# Side-chain changes in a minibinder against an EF-hand protein

The target is an EF-hand domain-containing protein from Gigasporaceae; the sequence shown may be one domain of it.

Target sequence: MASKLSNEELKKIFNTFDNNGNGKLSYSEIESTVLRTYPEFSSRKKVIMRAYKQADGSKNGYIEIGEFGIFLDSLNHFYELYEIFQKIDKDHDGRINFDDFKKGRKVLKLIDLSEAELKAEFDKIDMNHGGLILFDEFCNYAIKRNIAAQVH

The site is mostly helical, with some loop residues, and mixes hydrophobic, polar and charged side chains. The binder is a 94-residue minibinder that faces it with helices 1 and 3.

Starting binder sequence: MSEISIIFSDKEVGRMILYYEFFFRRMISRLYRKSVGLSKEEKKKIIRKYIKEFEKILKKLKKNKPKNPKRLDLLIPFFERKISELKKLLKELQ

Backbone model:
Amino acid sequence: MASKLSNEELKKIFNTFDNNGNGKLSYSEIESTVLRTYPEFSSRKKVIMRAYKQADGSKNGYIEIGEFGIFLDSLNHFYELYEIFQKIDKDHDGRINFDDFKKGRKVLKLIDLSEAELKAEFDKIDMNHGGLILFDEFCNYAIKRNIAAQVH
Amino acid sequence: MSEISIIFSDKEVGRMILYYEFFFRRMISRLYRKSVGLSKEEKKKIIRKYIKEFEKILKKLKKNKPKNPKRLDLLIPFFERKISELKKLLKELQ
Repeated sequence: MASKLSNEELKKIFNTFDNNGNGKLSYSEIESTVLRTYPEFSSRKKVIMRAYKQADGSKNGYIEIGEFGIFLDSLNHFYELYEIFQKIDKDHDGRINFDDFKKGRKVLKLIDLSEAELKAEFDKIDMNHGGLILFDEFCNYAIKRNIAAQVH
Repeated sequence: MSEISIIFSDKEVGRMILYYEFFFRRMISRLYRKSVGLSKEEKKKIIRKYIKEFEKILKKLKKNKPKNPKRLDLLIPFFERKISELKKLLKELQ
């Protein structure tokens, strides 16, 4: 497990995001700075948005210094989940059908489940019952299963 | 002048910490990801590689003592800490 950034390191990073110097980050400032630093996020904006929403504990639409560590942790966490999601989503249509889910059971740590048990698990995740798992549903499932946080 | 010297604005220090922190976290996650399935020896080899890479960065930072050493106050300890963490992981893979 990686050690946490120091408060001084966090402040230094926060200041690269805070163009106005007003002590709080809008979503626009967050998105532009992430994209400038990590160009690969241009196809992963859902990850940025989900991390932003996770860190905005006050629900005021801004990330303040006290929330910034959570944003960075969430950004890394959802980036990893997006990578896993893409490996399972073989059609690259932004959705996981049951066939994809079944083929991805090794990645999902479901290799010991029967096909009937896999179908039951899939149906629990498919909240809208459309026969497809979306990225947000996958993230909720993966957090519950602790899939991306297995680094020990 | 090296790329590290060119990057030494206050904003570039923060961006460099951000970049390597995210890189470090992704690298660790991939080492232990079940779908990759690396053996202990494969993990050790990769960890040794990145220790060497971070030691190169650290050496360049120490060699390029800028007119304003305050810009290195965060970067040197940051990379020393990452190297220490990698060495700890390597030891734990006995």

All structures and outcomes here come from computation, not from binding measurements. Each design alters the working design, initially the starting binder, and is compared with it. Changes are carried forward only where stated.

## Helix 1 and the target's Phe17 region

With isoleucine in place of binder Leu18, the design ranks far worse. The leucine packs against target Ile13, Phe17 and Thr37, whereas the variant has no reliably predicted binding arrangement. The two side chains are equal in size, so shape may matter: isoleucine branches next to the backbone and may fit this hydrophobic patch poorly.

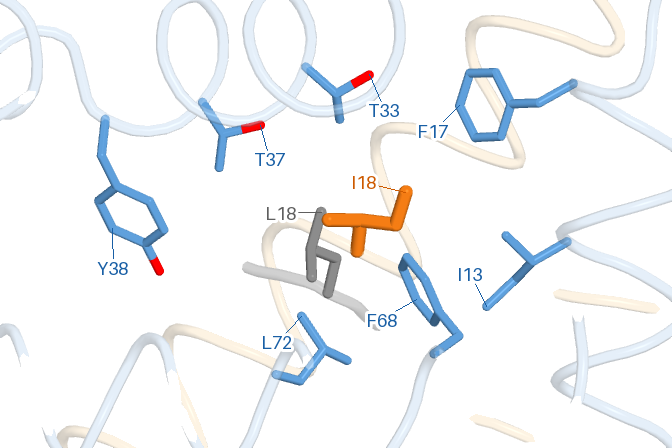
Isoleucine in place of binder Leu18 near target Ile13, Phe17 and Thr37, with the old side chain gray, the new one orange and target residues blue. The close-ups each come from a single predicted structure, whose polar contacts are dashed; only those that persist from model to model count as bonds in the text.

## Helix 3 and the target's N-terminal region

Alanine in place of binder Phe78 makes computed binding go down. The ring rests on target Leu5, while alanine only grazes target Glu9, and binder Glu85 loses some of its contact with target Ser3. Removing the ring probably leaves Leu5 without enough hydrophobic cover.

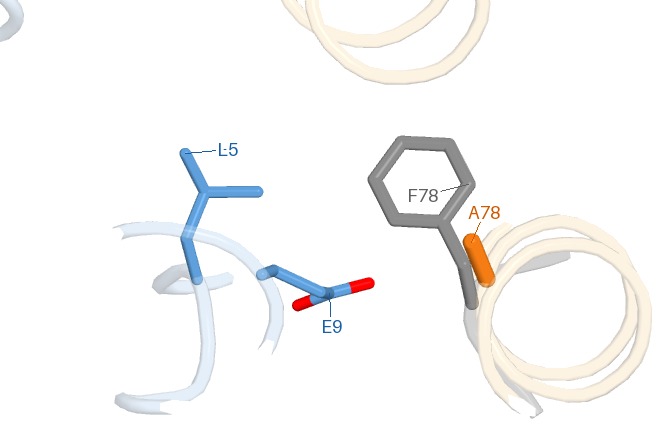
Alanine in place of binder Phe78, with target Leu5 and Glu9.

Valine in place of binder Leu74 leaves predicted affinity about the same. It keeps leucine's contacts with target Glu8 and Lys12 and also meets Glu9. A smaller aliphatic group seems sufficient to lie against the carbon portions of these charged side chains.

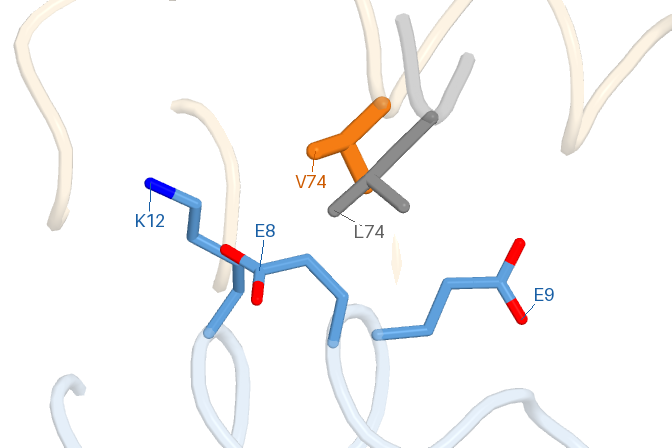
Valine in place of binder Leu74, with target Glu8, Glu9 and Lys12.

## Positions 18 and 74 across the two helices

A design with tyrosine in place of binder Leu18 and isoleucine in place of Leu74 ranks about level. Tyrosine retains leucine's partners and extends to target Tyr38 and Leu72, while isoleucine stays on target Glu8 and Lys12. Position 18 appears to have room for a ring, although the cost of burying a hydroxyl may offset the extra packing.

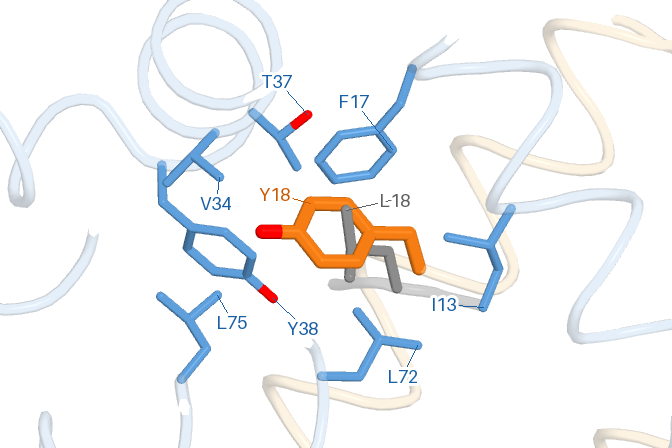
Tyrosine in place of binder Leu18, with target Ile13, Phe17, Thr37, Tyr38 and Leu72.

On its own, isoleucine in place of binder Leu74 has little effect on computed binding. Both residues contact target Glu8 and Lys12. This suggests that the tyrosine in the preceding design is also roughly neutral.

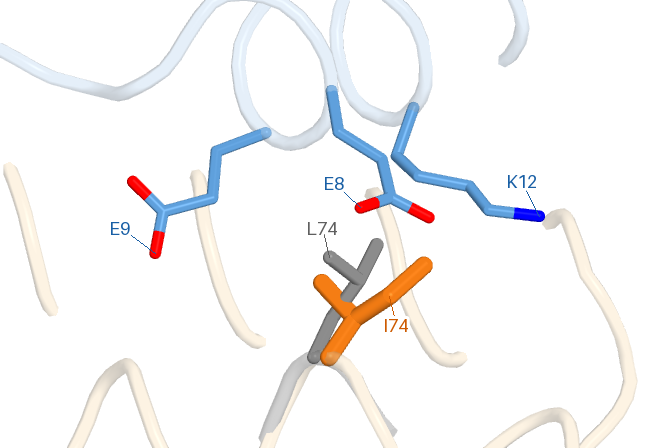
Isoleucine in place of binder Leu74, with target Glu8, Glu9 and Lys12.

## Along helix 1

The calculation is largely indifferent to tyrosine in place of binder Ile28. The side chain trades contact with target Val151 for contact with Met1 and Ala2. These residues lie at the ends of the target chain, which are often mobile and may offer little firm support.

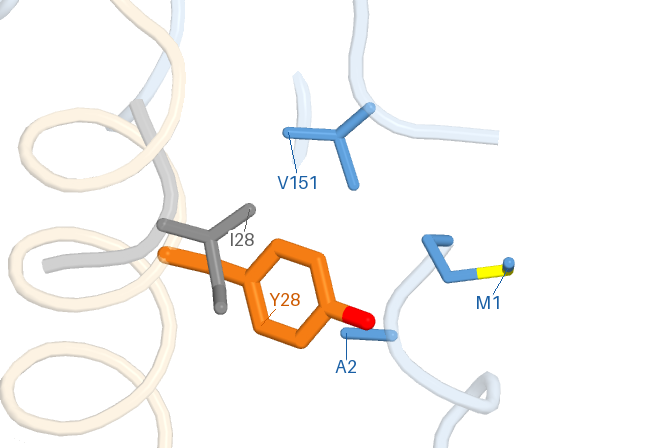
Tyrosine in place of binder Ile28, with target Met1, Ala2 and Val151.

With leucine in place of binder Ile17, predicted affinity increases. Isoleucine packs against target Ile13, and leucine reaches Glu9 and Lys12 as well. Branching farther from the backbone may let it lie better along the target helix, and leucine also generally suits helices better. This becomes the working design.

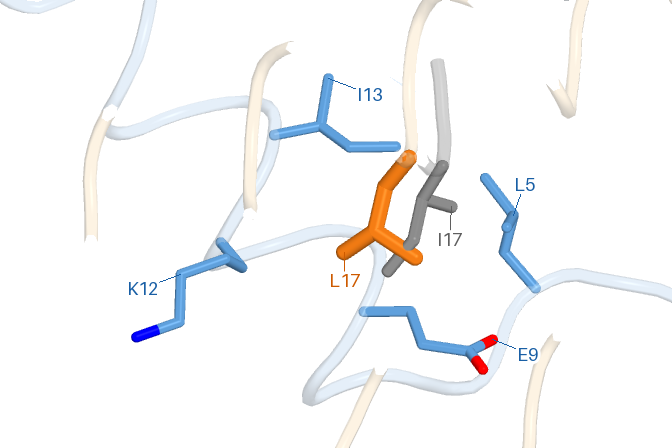
Leucine in place of binder Ile17, with target Leu5, Glu9, Lys12 and Ile13.

Valine in place of binder Leu31 barely moves the ranking. Neither residue makes lasting contact with the target, consistent with a position outside the interface.

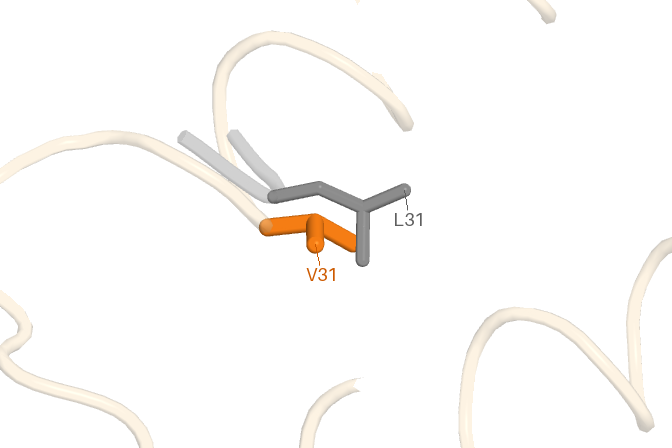
Valine in place of binder Leu31, with no target residue near enough to be drawn.

## Contacts around the target's Leu5, Lys12 and Tyr38

Combining histidine in place of binder Glu21 with isoleucine in place of Leu74 leaves computed binding essentially unchanged. Histidine lies against target Leu5 as glutamate does, and isoleucine adds target Glu9 to the contacts with Glu8 and Lys12. A negative charge at position 21 therefore seems dispensable.

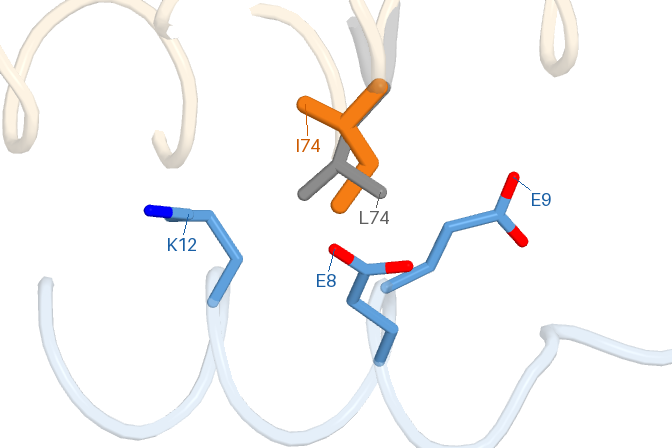
Isoleucine in place of binder Leu74, with target Glu8, Glu9 and Lys12.

Phenylalanine in place of binder Tyr19, together with isoleucine in place of Phe78, is strongly disfavored by the calculation. In the working design, Tyr19 packs against target Thr37 and Tyr38, with a backbone hydrogen bond to the latter, and Phe78 covers target Leu5. The variant yields no dependable model of the complex. Losing the ring at position 78 is a plausible contributor, given the alanine result, but the two effects cannot be separated.

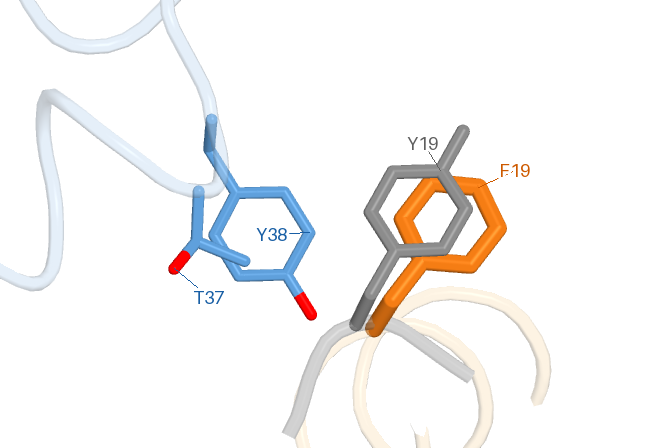
Phenylalanine in place of binder Tyr19, with target Thr37 and Tyr38.

Predicted affinity decreases sharply with arginine in place of binder Leu74. Leucine sits against target Glu8 and Lys12, but with arginine the binder's placement becomes uncertain. Since valine and isoleucine are tolerated, the likely difficulty is a long, positively charged group beside Lys12, despite the glutamates nearby.

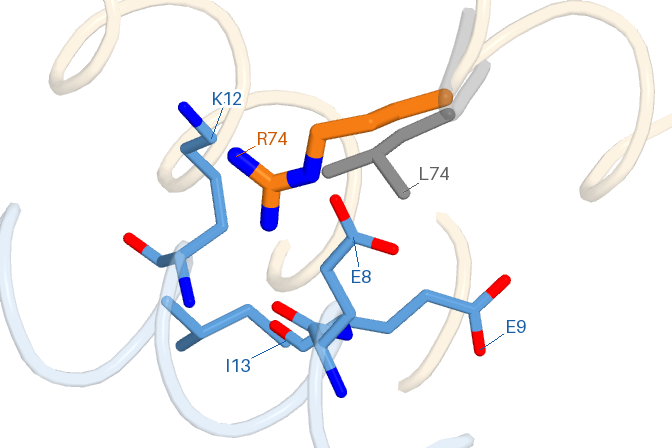
Arginine in place of binder Leu74, overlaid on the earlier design's pose, with target Glu8, Glu9, Lys12 and Ile13.

With methionine in place of binder Arg15 and isoleucine in place of Leu74, the ranking holds roughly steady. Methionine keeps the contact with target Thr16 and removes a positive charge near target Arg36, while isoleucine preserves leucine's contacts. Binder Lys11 now approaches Arg36, however, which may cancel any electrostatic relief.

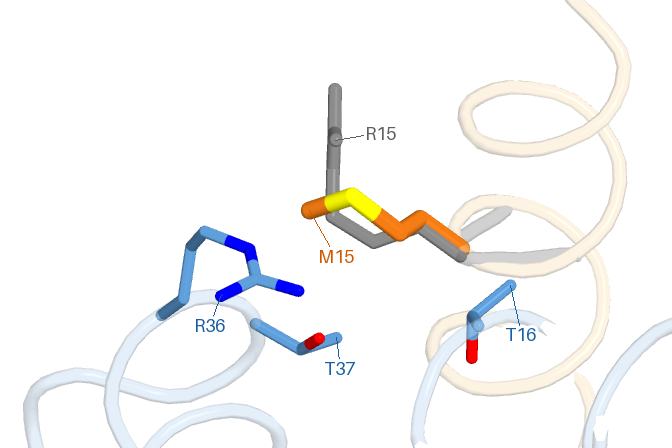
Methionine in place of binder Arg15, with target Thr16, Arg36 and Thr37.

Alanine in place of binder Tyr19 and phenylalanine in place of Tyr32 together make little difference to predicted affinity. Alanine only brushes target Thr37 and Tyr38, and position 32 gives up a marginal contact with target Gln150. The ring at position 19 thus seems less important than its packing suggests. This points toward position 78 in the earlier paired design, without settling the cause.

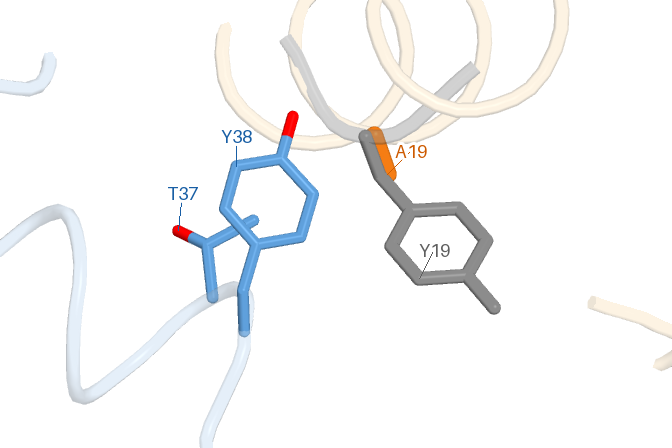
Alanine in place of binder Tyr19, with target Thr37 and Tyr38.

## The middle of helix 1

Glutamate in place of binder Phe22 sends computed binding far down. The phenylalanine nestles among target Tyr38, Phe41, Leu75, Asn76 and Tyr79, and no convincing complex is predicted for the variant. Glutamate would remove aromatic packing and put a charge in a largely hydrophobic pocket, both probably costly.

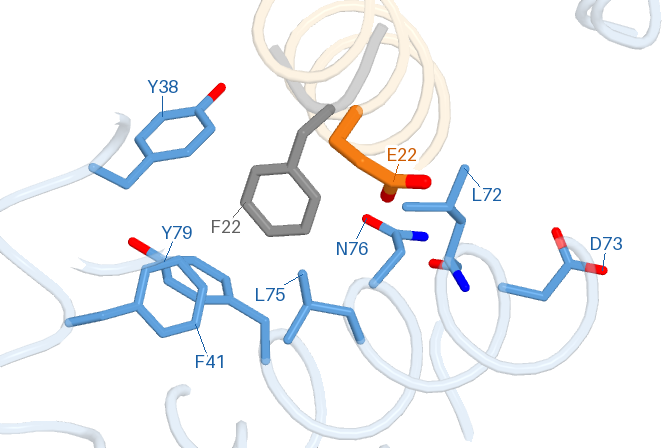
Glutamate in place of binder Phe22, overlaid on the earlier design's pose, with target Tyr38, Phe41, Leu75, Asn76 and Tyr79.

A design with lysine in place of binder Glu21 ranks much worse. Glutamate contacts target Leu5, while the lysine variant has no well-defined bound position. That contact does not explain the size of the loss. Because histidine is tolerated, gaining a full positive charge may matter more than losing the negative one.

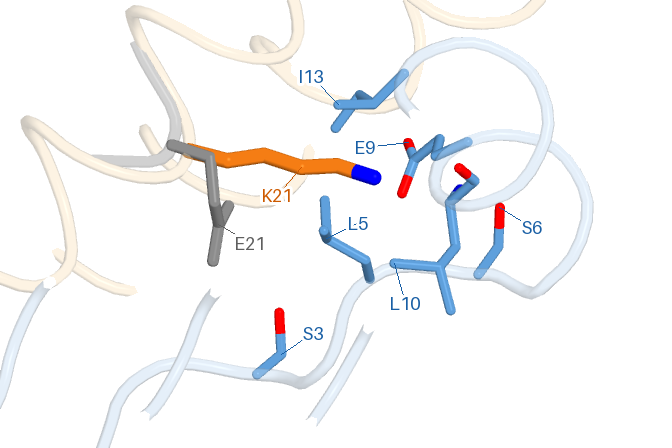
Lysine in place of binder Glu21, overlaid on the earlier design's pose, with target Ser3, Leu5, Glu9 and Ile13.

## The target's Thr37 surroundings and the interface rim

Methionine in place of binder Arg15, combined with phenylalanine in place of Leu18, makes computed binding go up. Methionine packs against target Thr16, Arg36 and Thr37 without arginine's like charge. Phenylalanine keeps target Ile13, Phe17 and Thr37 and extends to Val34, Leu72 and Leu75. Fuller packing of this pocket is a likely contributor, since the earlier methionine design shows no gain, but neither change is tested alone. Both join Leu17 in the working design.

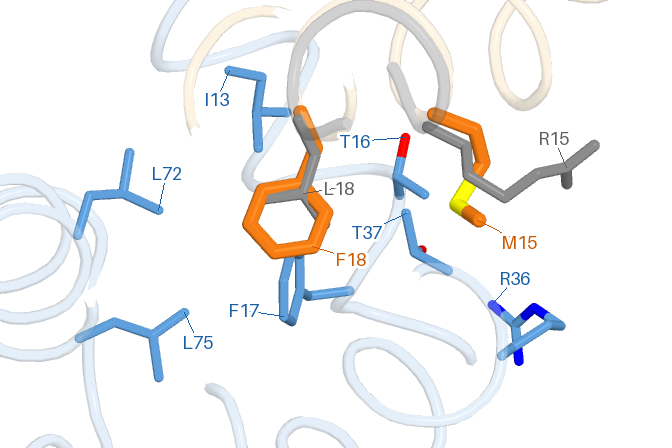
Phenylalanine in place of binder Leu18 and methionine in place of Arg15, with target Ile13, Thr16, Phe17, Arg36, Thr37, Leu72 and Leu75.

Serine in place of binder Arg33, with isoleucine in place of Leu74, is neither favored nor disfavored to any clear degree. This loop position loses its salt bridges to target Glu80 and Glu83, and isoleucine keeps target Glu8 and Lys12 but not Glu9. The salt bridges may contribute little because water competes for charges at the rim.

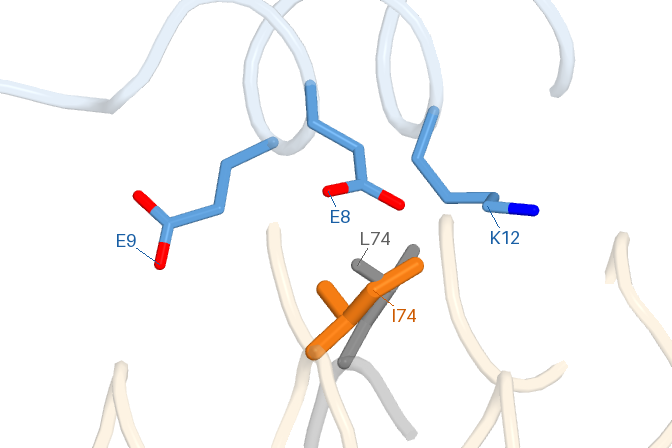
Isoleucine in place of binder Leu74, with target Glu8, Glu9 and Lys12.

With tyrosine in place of binder Phe18, predicted affinity decreases. The ring keeps most of its partners but exchanges target Val34 for Tyr38. The added hydroxyl probably suits the hydrophobic pocket poorly, consistent with tyrosine only matching leucine earlier. Phenylalanine is retained.

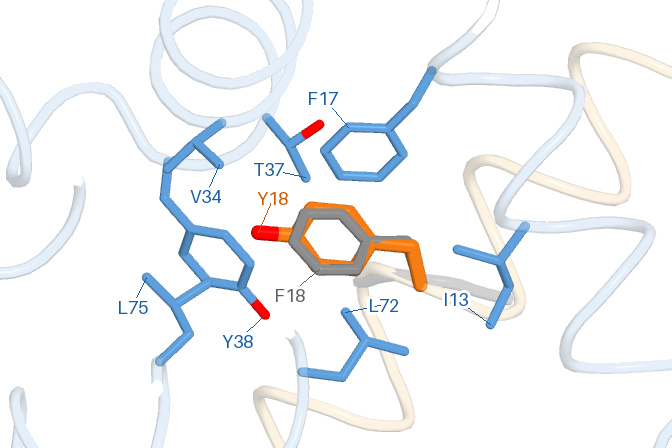
Tyrosine in place of binder Phe18, with target Ile13, Phe17, Val34, Thr37, Tyr38, Leu72 and Leu75.

## The complex and the target's preferences

The best design overall carries methionine in place of Arg15, leucine in place of Ile17 and phenylalanine in place of Leu18. It ranks far better than the starting binder, and its interface is predicted with confidence.

Final binder sequence: MSEISIIFSDKEVGMMLFYYEFFFRRMISRLYRKSVGLSKEEKKKIIRKYIKEFEKILKKLKKNKPKNPKRLDLLIPFFERKISELKKLLKELQ

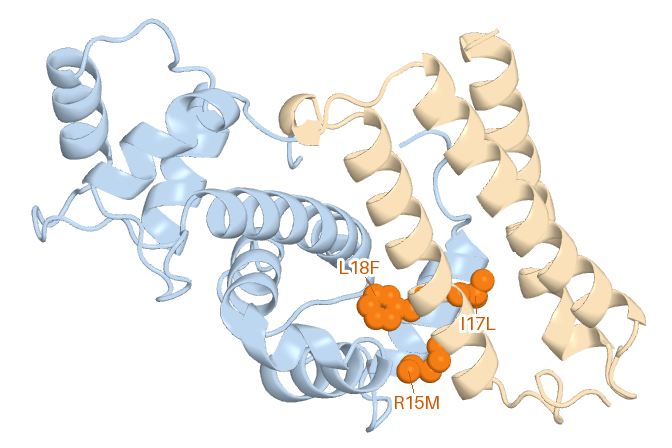
The whole final complex, with the target pale blue, the binder pale orange and the side chains that differ from the start as orange spheres.

The predictions favor a hydrophobic face on helix 1, centered on binder positions 18 and 22. Phenylalanine at 18 fills the pocket around target Ile13, Phe17, Val34, Leu72 and Leu75, and phenylalanine at 22 sits among target Tyr38, Phe41, Leu75 and Tyr79. Leucine is preferred to isoleucine at 17, against target Ile13. Methionine suits position 15 beside target Arg36, though its separate benefit is unproven.

On helix 3, the calculation favors keeping phenylalanine at 78 over target Leu5, and accepts leucine, isoleucine or valine at 74. Binder positions 28, 31, 32 and 33 tolerate the changes tried, and 19 accepts alanine in the pairing tested.

The changes to avoid, according to the predictions, are isoleucine at 18, lysine at 21, glutamate at 22, arginine at 74, and phenylalanine at 19 paired with isoleucine at 78. Smaller but clear predicted losses come from alanine at 78 and from tyrosine in place of Phe18.